Client: The target is a ubiquitin-like domain-containing protein: MSGENESGSPSAERNEAPAGGEHLNIKVTDNNNEVFFKIKRSTKLEKLMTAFCERQGKNVDSVRFLFEGQRVQKTDTPDSLEMTDGDTLEVHQEQVGGGSC

The starting nanobody, numbered sequentially along its chain, is: QVQLVESGGGLVQAGGSLRLSCTASGYFIANYDMAWYRQAPGKERELVAAISSGGSTDYADSVKGRFTISRDNTKNTVSLQMDSLKPEDTAVYYCNAALPDERYGLAWLFWGQGTQVTVSS

A model of the two together, with the target as the first chain:
Amino acid sequence: MSGENESGSPSAERNEAPAGGEHLNIKVTDNNNEVFFKIKRSTKLEKLMTAFCERQGKNVDSVRFLFEGQRVQKTDTPDSLEMTDGDTLEVHQEQVGGGSC
Amino acid sequence: QVQLVESGGGLVQAGGSLRLSCTASGYFIANYDMAWYRQAPGKERELVAAISSGGSTDYADSVKGRFTISRDNTKNTVSLQMDSLKPEDTAVYYCNAALPDERYGLAWLFWGQGTQVTVSS
């Protein structure tokens, strides 16, 4: 039991290298609702964000989408965020850009 | 809003049969791809059977020849006939609906709450 290096050992290989196919199941939640989508890994998440907001009757500019605490941009894809099957996007209320009263 | 309600689960002896039913409310299932999934305690959820809106079916290898999925669009129902049940078929069975939406290039997924199937030896 000797000669093993703590550095250089691959960890979570299967977690970091998804074995999934071309499509992912993604859960989108705003704490009260859960909506599930099946999308391609190459699909821009703008499509998903627009679909979710249309279903909820919300303006896409009134909310923000987070993956692991980071804001999802319109040009992101599941691939660009390294998402895996079953991952979750969280939806939060955005500060209103036109904050006049 | 789409709601999926499963029924027909229960306790059955090995070699027996059960018929699961899933009724959708809110929308007609004619445009949906429907499926049954199952999840045993401590296991990942797995696909059991699927039936497309066009009627094409697919089955997990572990259930081929024993399970039959069917749909009745007039009753807004999808069914899973489970024959020759084995203890390893014990799981919570979930109805799933997938609605393709070409506007966004994605499919909306809907899940039922699940129905317990227990097969005693």
């Amino acid at each position: 039991m000797s000669g093993e290096n703590e550095s250089g050992s691959p960890s979570a290989e299967r977690n970091e290298a998804p074995a999934g196919g071309e499509h992912l199941n993604i859960k989108v939640t705003d704490n009260n609702n859960e909506v599930f989508f099946k999308i391609k890994r190459s699909t821009k998440l703008e499509k998903l964000m627009t679909a979710f907001c249309e279903r909820q009757g919300k303006n896409v500019d009134s909310v923000r989408f987070l993956f692991e605490g980071q804001r999802v941009q319109k040009t992101d894809t599941p691939d660009s965020l390294e998402m895996t099957d079953g991952d979750t996007l969280e939806v939060h209320q955005e500060q209103v850009g036109g904050g006049s009263c | 809003q789409v709601q999926l309600v499963e029924s027909g689960g229960g306790l059955v002896q090995a070699g027996g049969s059960l018929r699961l039913s899933c009724t959708a409310s809110g929308y007609f299932i004619a445009n949906y791809d429907m499926a049954w999934y199952r999840q045993a305690p401590g296991k990942e959820r797995e696909l059991v059977a699927a039936i497309s809106s066009g009627g094409s079916t697919d089955y997990a290898d572990s259930v081929k020849g024993r399970f039959t999925i069917s749909r009745d669009n007039t009753k807004n129902t999808v069914s899973l006939q489970m024959d020759s049940l084995k203890p390893e078929d014990t799981a919570v069975y979930y109805c799933n609906a997938a609605l393709p939406d070409e506007r966004y290039g994605l499919a909306w997924l809907f899940w039922g709450q699940g129905t317990q199937v227990t097969v005693s030896s």

Consultant: The structures and binding effects here may be plausible, but all are computed and none is measured.

Client: The first candidate makes R103G, W108V and L109V in the binder's CDR3. R103 forms a salt bridge with target E54, W108 lies against target V35, F37, A51 and R55, and L109 against N25, F36, F37 and K38. What happens?

Consultant: Predicted affinity falls sharply, and no reliable pose emerges. Losing a charge pair while shrinking two hydrophobic side chains probably removes too much at once.

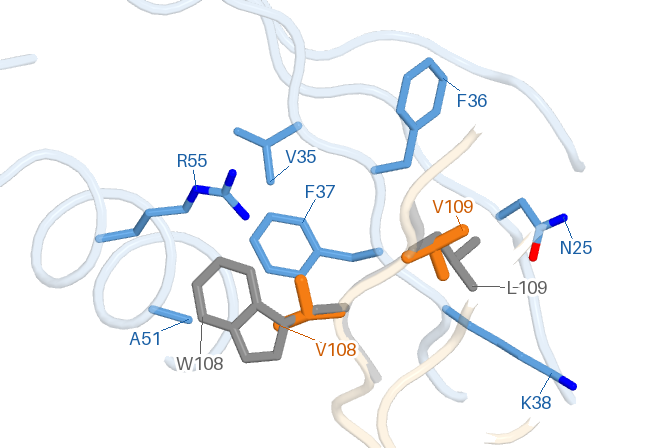
W108V and L109V near target F36, F37 and R55, with old side chains gray, new ones orange and target residues blue. Dashes in these pictures mark polar contacts in a single prediction; the text follows the consensus of the predictions, so the two can differ.

Client: What about A107W with L109W? Their backbones hydrogen-bond to target K38 and F36, respectively.

Consultant: Predicted affinity is lower. Both bonds survive and W107 leans on K38, but the pose shifts and W109 misses target F37. The bulky rings may fit poorly along this target strand.

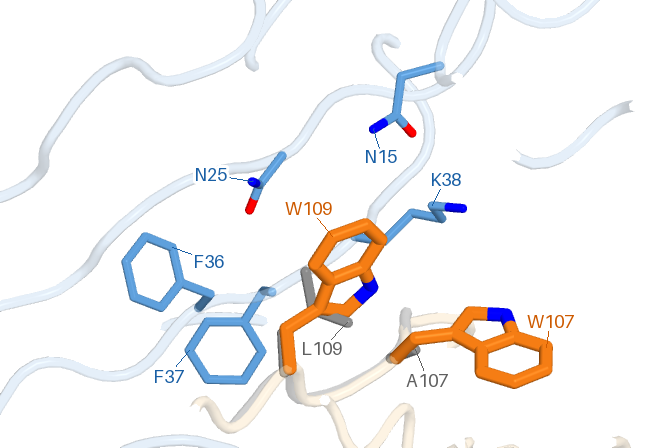
L109W and A107W beside target N25, F36, F37 and K38.

Client: Next are L106F, A107S and F110P. L106 nestles among target F37, I39 and L48, A107 bonds to K38, and F110 grazes R55.

Consultant: The combination is computed to be very unfavorable, with no trustworthy pose. Phenylalanine might crowd the leucine's site, or proline might distort the loop.

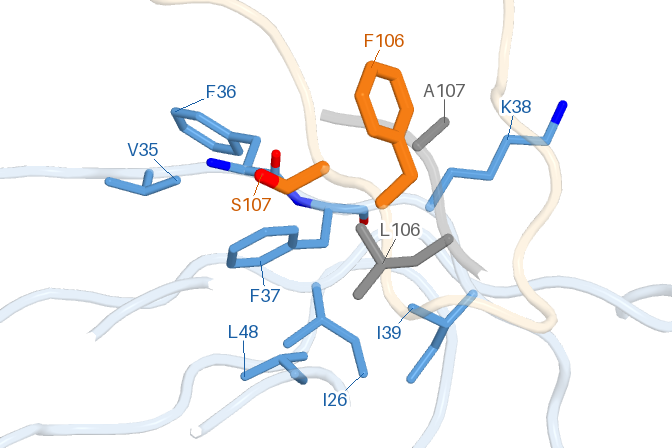
L106F and A107S with target F37, K38, I39 and L48.

Client: And D33N in CDR1 with A98E in CDR3? Neither original residue holds a steady target contact.

Consultant: Predicted affinity rises, making this the baseline. E98 forms a salt bridge with target K38, while N33 stays out of contact. The new charge pair is the likely reason, though neither edit appears alone.

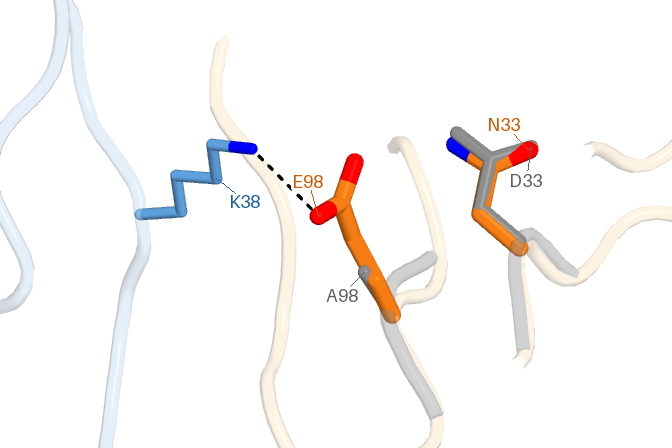
A98E and D33N, shown with target K38.

Client: How do Y104I and G105E fare? Y104 rests on T50 and A51 of the target's helix and hydrogen-bonds to E54. G105 just brushes target T43.

Consultant: The modelled interaction gets much weaker, and the pose is uncertain. Isoleucine lacks tyrosine's reach and hydrogen-bonding group, which may matter, but the glutamate could contribute too.

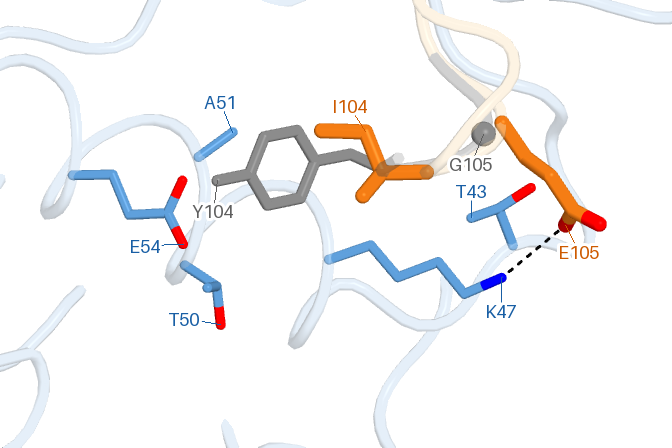
Y104I and G105E near target T43, T50, A51 and E54.

Client: Suppose Y104K replaces that helix contact and L109S replaces the leucine on the target's strand.

Consultant: That is predicted to destabilize the complex greatly. K104 touches target K47 and A51 and pairs with E54, but binder R103 loses its own bridge to E54. S109 contacts only F36. Exchanging one salt bridge for another apparently cannot offset the lost packing.

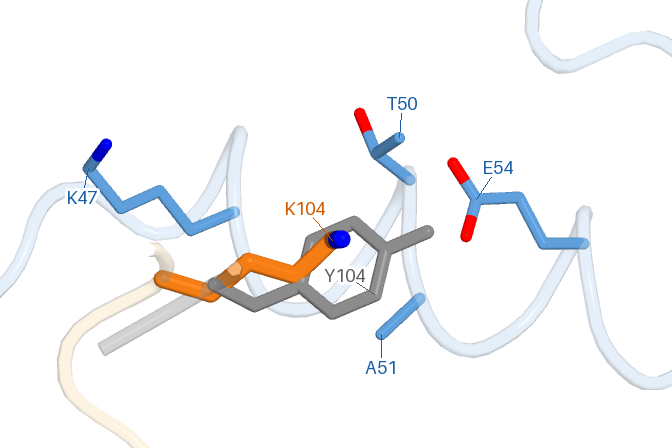
Y104K with target K47, T50, A51 and E54.

Client: This candidate has G105D, A107S and W108V. G105 skims target T43, A107 bonds to K38, and W108 spans V35, F37, A51 and R55.

Consultant: Predicted affinity is higher, so the baseline takes all three edits. D105 lightly touches target I39, T43 and K47, S107 keeps the backbone bond, and V108 retains F37 and R55. Binder L106 now reaches target A51, although binder D101 comes near the like-charged E54. The smaller valine may let the loop settle closer. Evidently W108V and A107S need not cause the earlier losses.

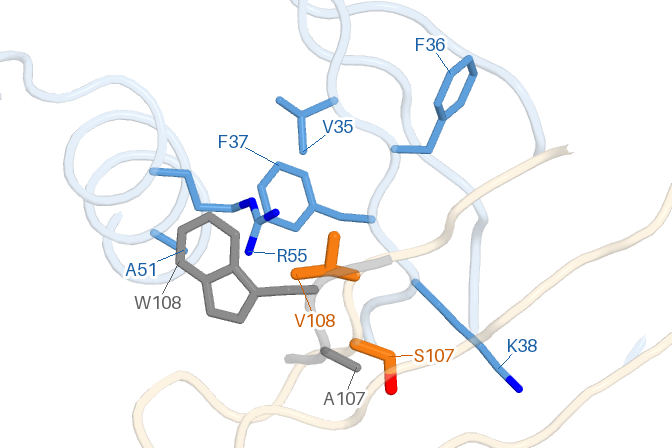
W108V and A107S beside target F37, K38, A51 and R55.

Client: What of Y104W, V108Q and F110Q? Y104 now covers target K47, T50, A51 and E54, V108 meets F37 and R55, and F110 grazes R55.

Consultant: Predicted affinity drops steeply. W104 stays on the helix but loses E54, hydrogen bond included. Q108 adds target V35 and a hydrogen bond to R55, while Q110 makes no lasting contact. The lost E54 bond, or a polar group beside F37, may outweigh those gains.

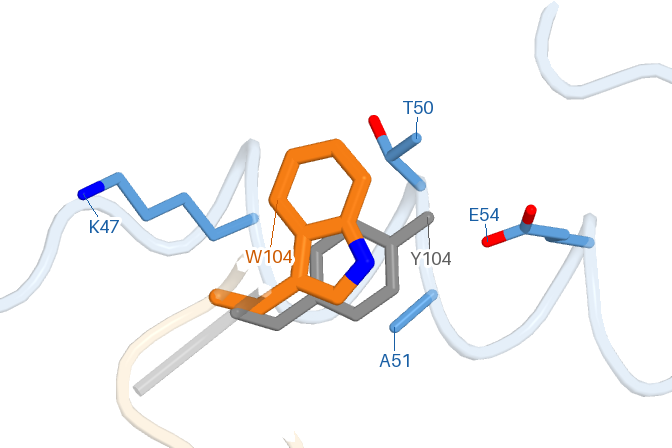
Y104W against target K47, T50, A51 and E54.

Client: Then come F28G in CDR1 and E102Y in CDR3, where neither old residue steadily touches the target.

Consultant: The modelled interaction gets stronger, and this becomes the baseline. Neither new residue makes a steady contact either, so the contacts don't explain the gain.

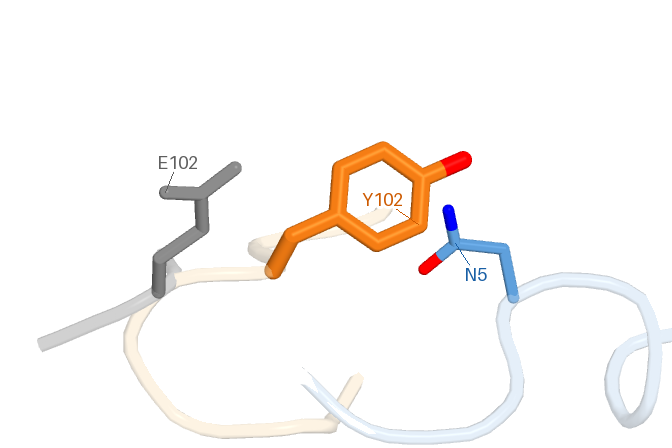
E102Y, shown with target N5.

Client: How about D101N and F110L? D101 sits near the negative charge of target E54, and F110 only skims R55.

Consultant: Together they are computed to be unfavorable. The pose shifts, N101 has no steady contact, and L110 still skims R55. Removing a repulsion sounds helpful, so the contacts leave this unexplained.

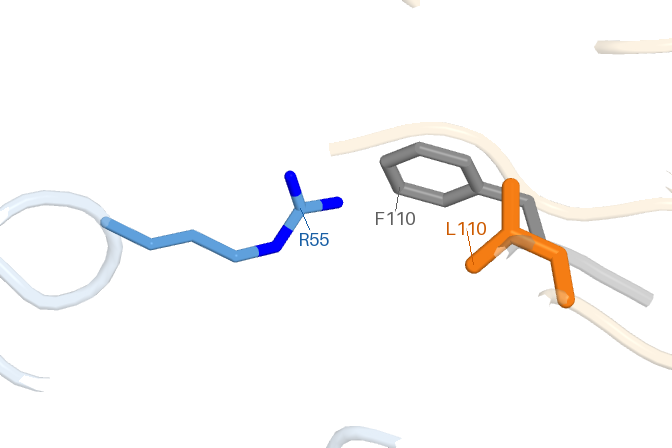
F110L near target R55.

Client: Take L106R, S107A and L109I. L106 sits among target F37, I39, L48 and A51, while S107 and L109 bond to the strand's backbone.

Consultant: Predicted affinity is far lower, with no dependable pose. Arginine in a hydrophobic site is the main suspect because burying charge is costly, though the other edits may share the blame.

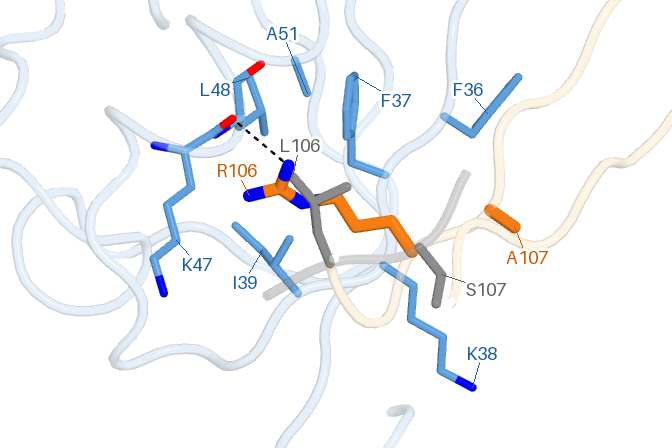
L106R and S107A with target F37, K38, I39, L48 and A51.

Client: And Y102L, Y104T and L109I? Y102 has no steady contact, Y104 covers the target's helix, and L109 its strand.

Consultant: These are predicted to destabilize the complex severely. The pose shifts, L102 stays out of contact, T104 reaches only target K47, and I109 loses target N25. Threonine is probably too short to span the helix face.

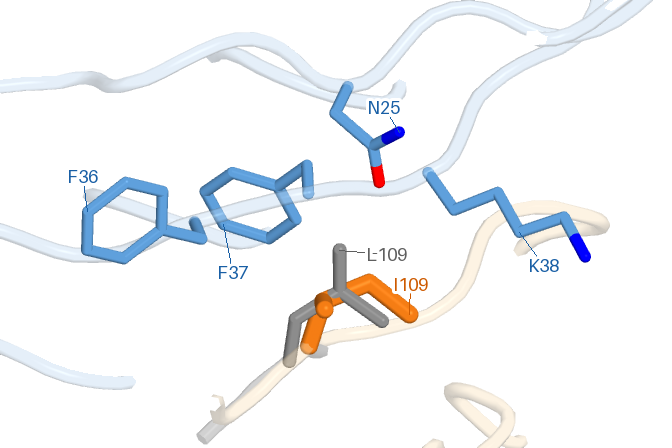
L109I beside target N25, F36, F37 and K38.

Client: What do D58L in CDR2 and Y102Q do? Neither position currently keeps a target contact.

Consultant: Predicted affinity is about the same, so the baseline stays. In a shifted pose L58 touches target A17, while Q102 touches nothing steadily. Tyrosine at 102 seems dispensable, at least in this pairing.

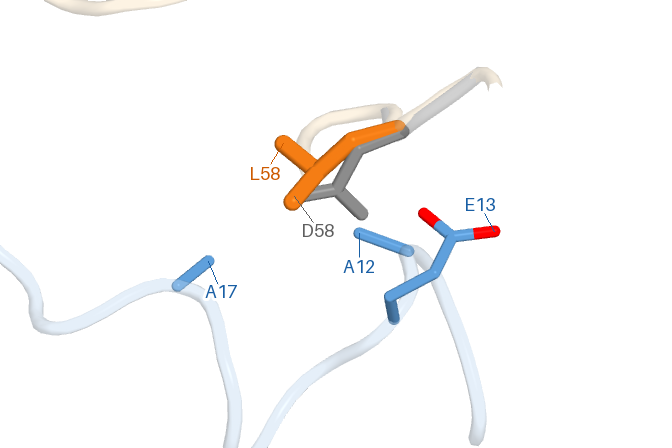
D58L near target A12, E13 and A17.

Client: Another candidate combines Y104R, L109M and F110N, changing the tyrosine on the target's helix, the leucine on its strand and the phenylalanine grazing R55.

Consultant: The modelled interaction is essentially unchanged, and the baseline stands. The pose shifts, and R104 lies on target K47 and A51, hydrogen-bonds to T50 and takes over the E54 salt bridge from binder R103. M109 holds target F36 and K38, N110 has no steady contact, and binder D105 pairs with target K40. Arginine's reach and methionine's greasy chain may substitute adequately, helped by that new pair.

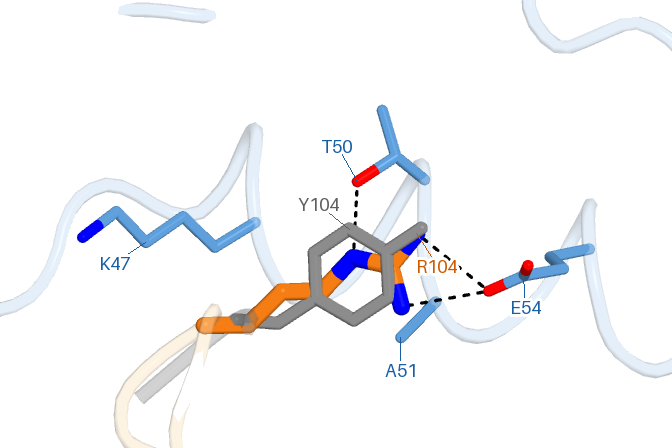
Y104R with target K47, T50, A51 and E54.

Client: What about A50R in CDR2 with L106Y? Binder A50 touches target P10, and L106 fills the hydrophobic site between strand and helix.

Consultant: Predicted affinity falls a long way. The pose shifts, R50 loses P10, and Y106 misses target L48. Binder Y104 also lets go of target T50 and A51. The larger ring may pry the loop off the helix, though the arginine's share is unknown.

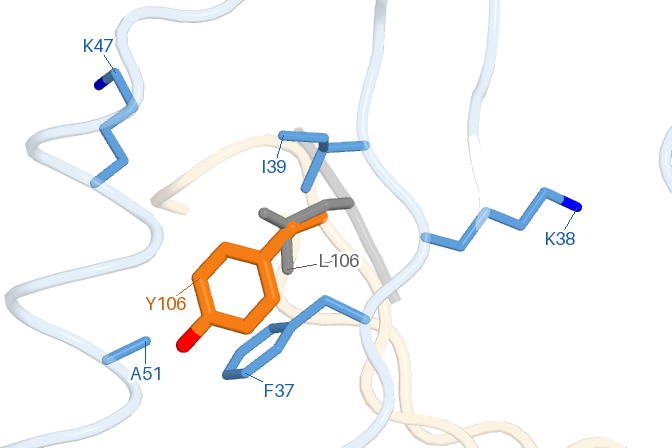
L106Y with target F37, I39, K47 and A51.

Client: Consider Y104F, D105G and L109N. Y104 hydrogen-bonds to target E54, D105 brushes I39, T43 and K47, and L109 covers N25 and F36 through K38.

Consultant: They are computed to be strongly unfavorable. In a shifted pose F104 stays on the helix without the E54 bond, G105 brushes only T43, and N109 holds only F36. The missing hydroxyl and lost strand packing are both plausible causes.

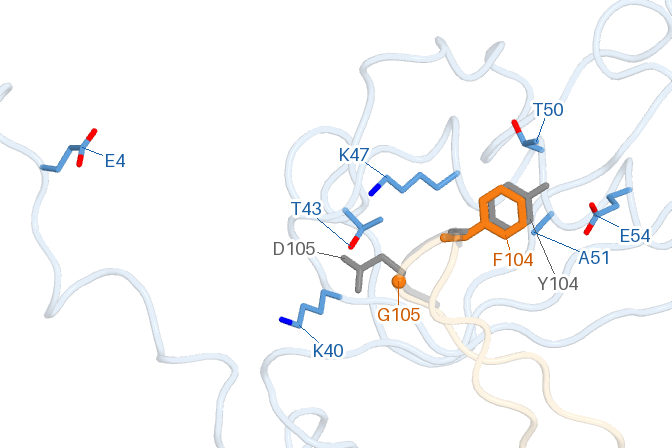
Y104F and D105G near target T43, K47, T50, A51 and E54.

Client: How do Y102W, V108D and L109N compare? Y102 has no steady partner, while V108 and L109 both touch target F37.

Consultant: The modelled interaction gets far weaker, and no pose is convincing. Charged and polar groups likely suit that aromatic surface poorly.

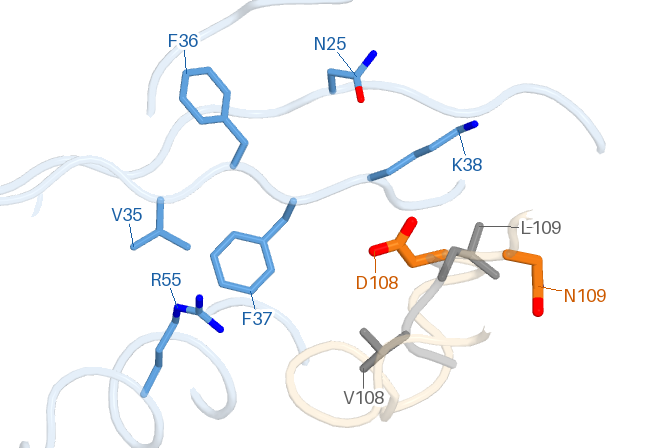
L109N and V108D beside target F36, F37, K38 and R55.

Client: And Y102M, S107N and L109S? Y102 is out of contact, and the other two make backbone bonds to target K38 and F36.

Consultant: Predicted affinity is much lower. M102 finds no partner, and both bonds persist in a shifted pose, but S109 again contacts only F36. Backbone pairing seems insufficient without side-chain packing.

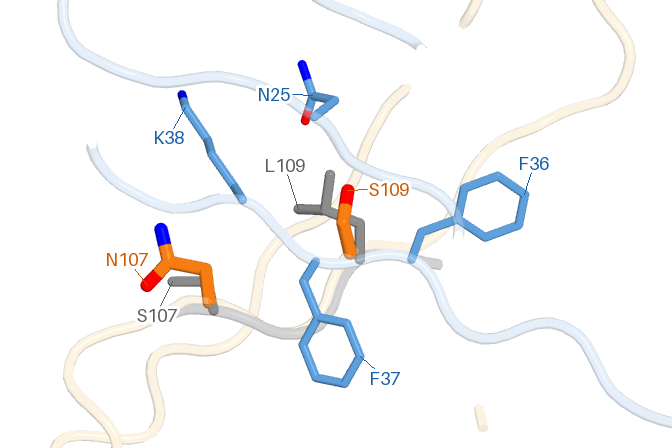
L109S and S107N with target N25, F36, F37 and K38.

Client: What happens with Y104I and L109W, replacing the tyrosine on the target's helix and the leucine on its strand?

Consultant: The pair is predicted to destabilize the complex markedly. The pose shifts, I104 reaches only target K47, and W109 again misses target F37. Binder L106 gains a contact with K47, but that apparently cannot repay the poorer fit on both surfaces.

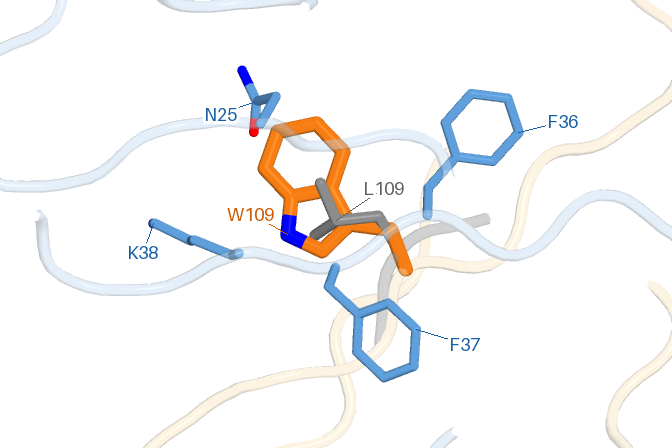
L109W against target N25, F36, F37 and K38.

Client: Which design comes out best overall?

Consultant: The baseline carrying F28G, D33N, A98E, E102Y, G105D, A107S and W108V. Its predicted affinity is far higher than the start's, and its interface is modelled with confidence: QVQLVESGGGLVQAGGSLRLSCTASGYGIANYNMAWYRQAPGKERELVAAISSGGSTDYADSVKGRFTISRDNTKNTVSLQMDSLKPEDTAVYYCNAELPDYRYDLSVLFWGQGTQVTVSS

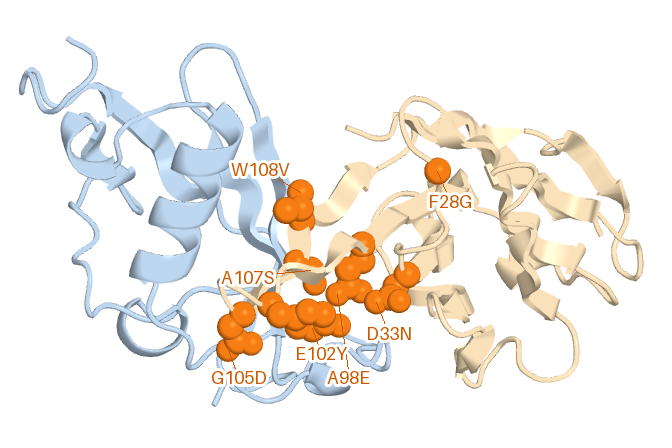
The final complex, with the target pale blue, the binder pale orange and side chains that differ from the start as orange spheres.

Client: So what does this target want from a binder?

Consultant: The predictions favor a CDR3 that pairs with the target's strand, through backbone bonds from binder 107 and 109 to K38 and F36, while covering the neighboring helix. They favor leucine at binder 106 between strand and helix, a small residue at 107, and a hydrophobic one at 108, where valine suffices. At 109 they favor leucine, with methionine tolerated in one combination, and binder W111 adds contact with target F36.

Binder 104 appears to need a long side chain that covers the helix and bonds to target E54. Tyrosine does this, and arginine may, but lysine's one candidate fares poorly. Charge pairs complete the interface: binder E98 with target K38, and binder R103 with target E54.

The predictions argue against aromatic or charged residues at 106, short ones at 104, polar ones at 108, and polar, beta-branched or very bulky ones at 109. Since every candidate combines edits, these preferences are inferences from the pattern as a whole.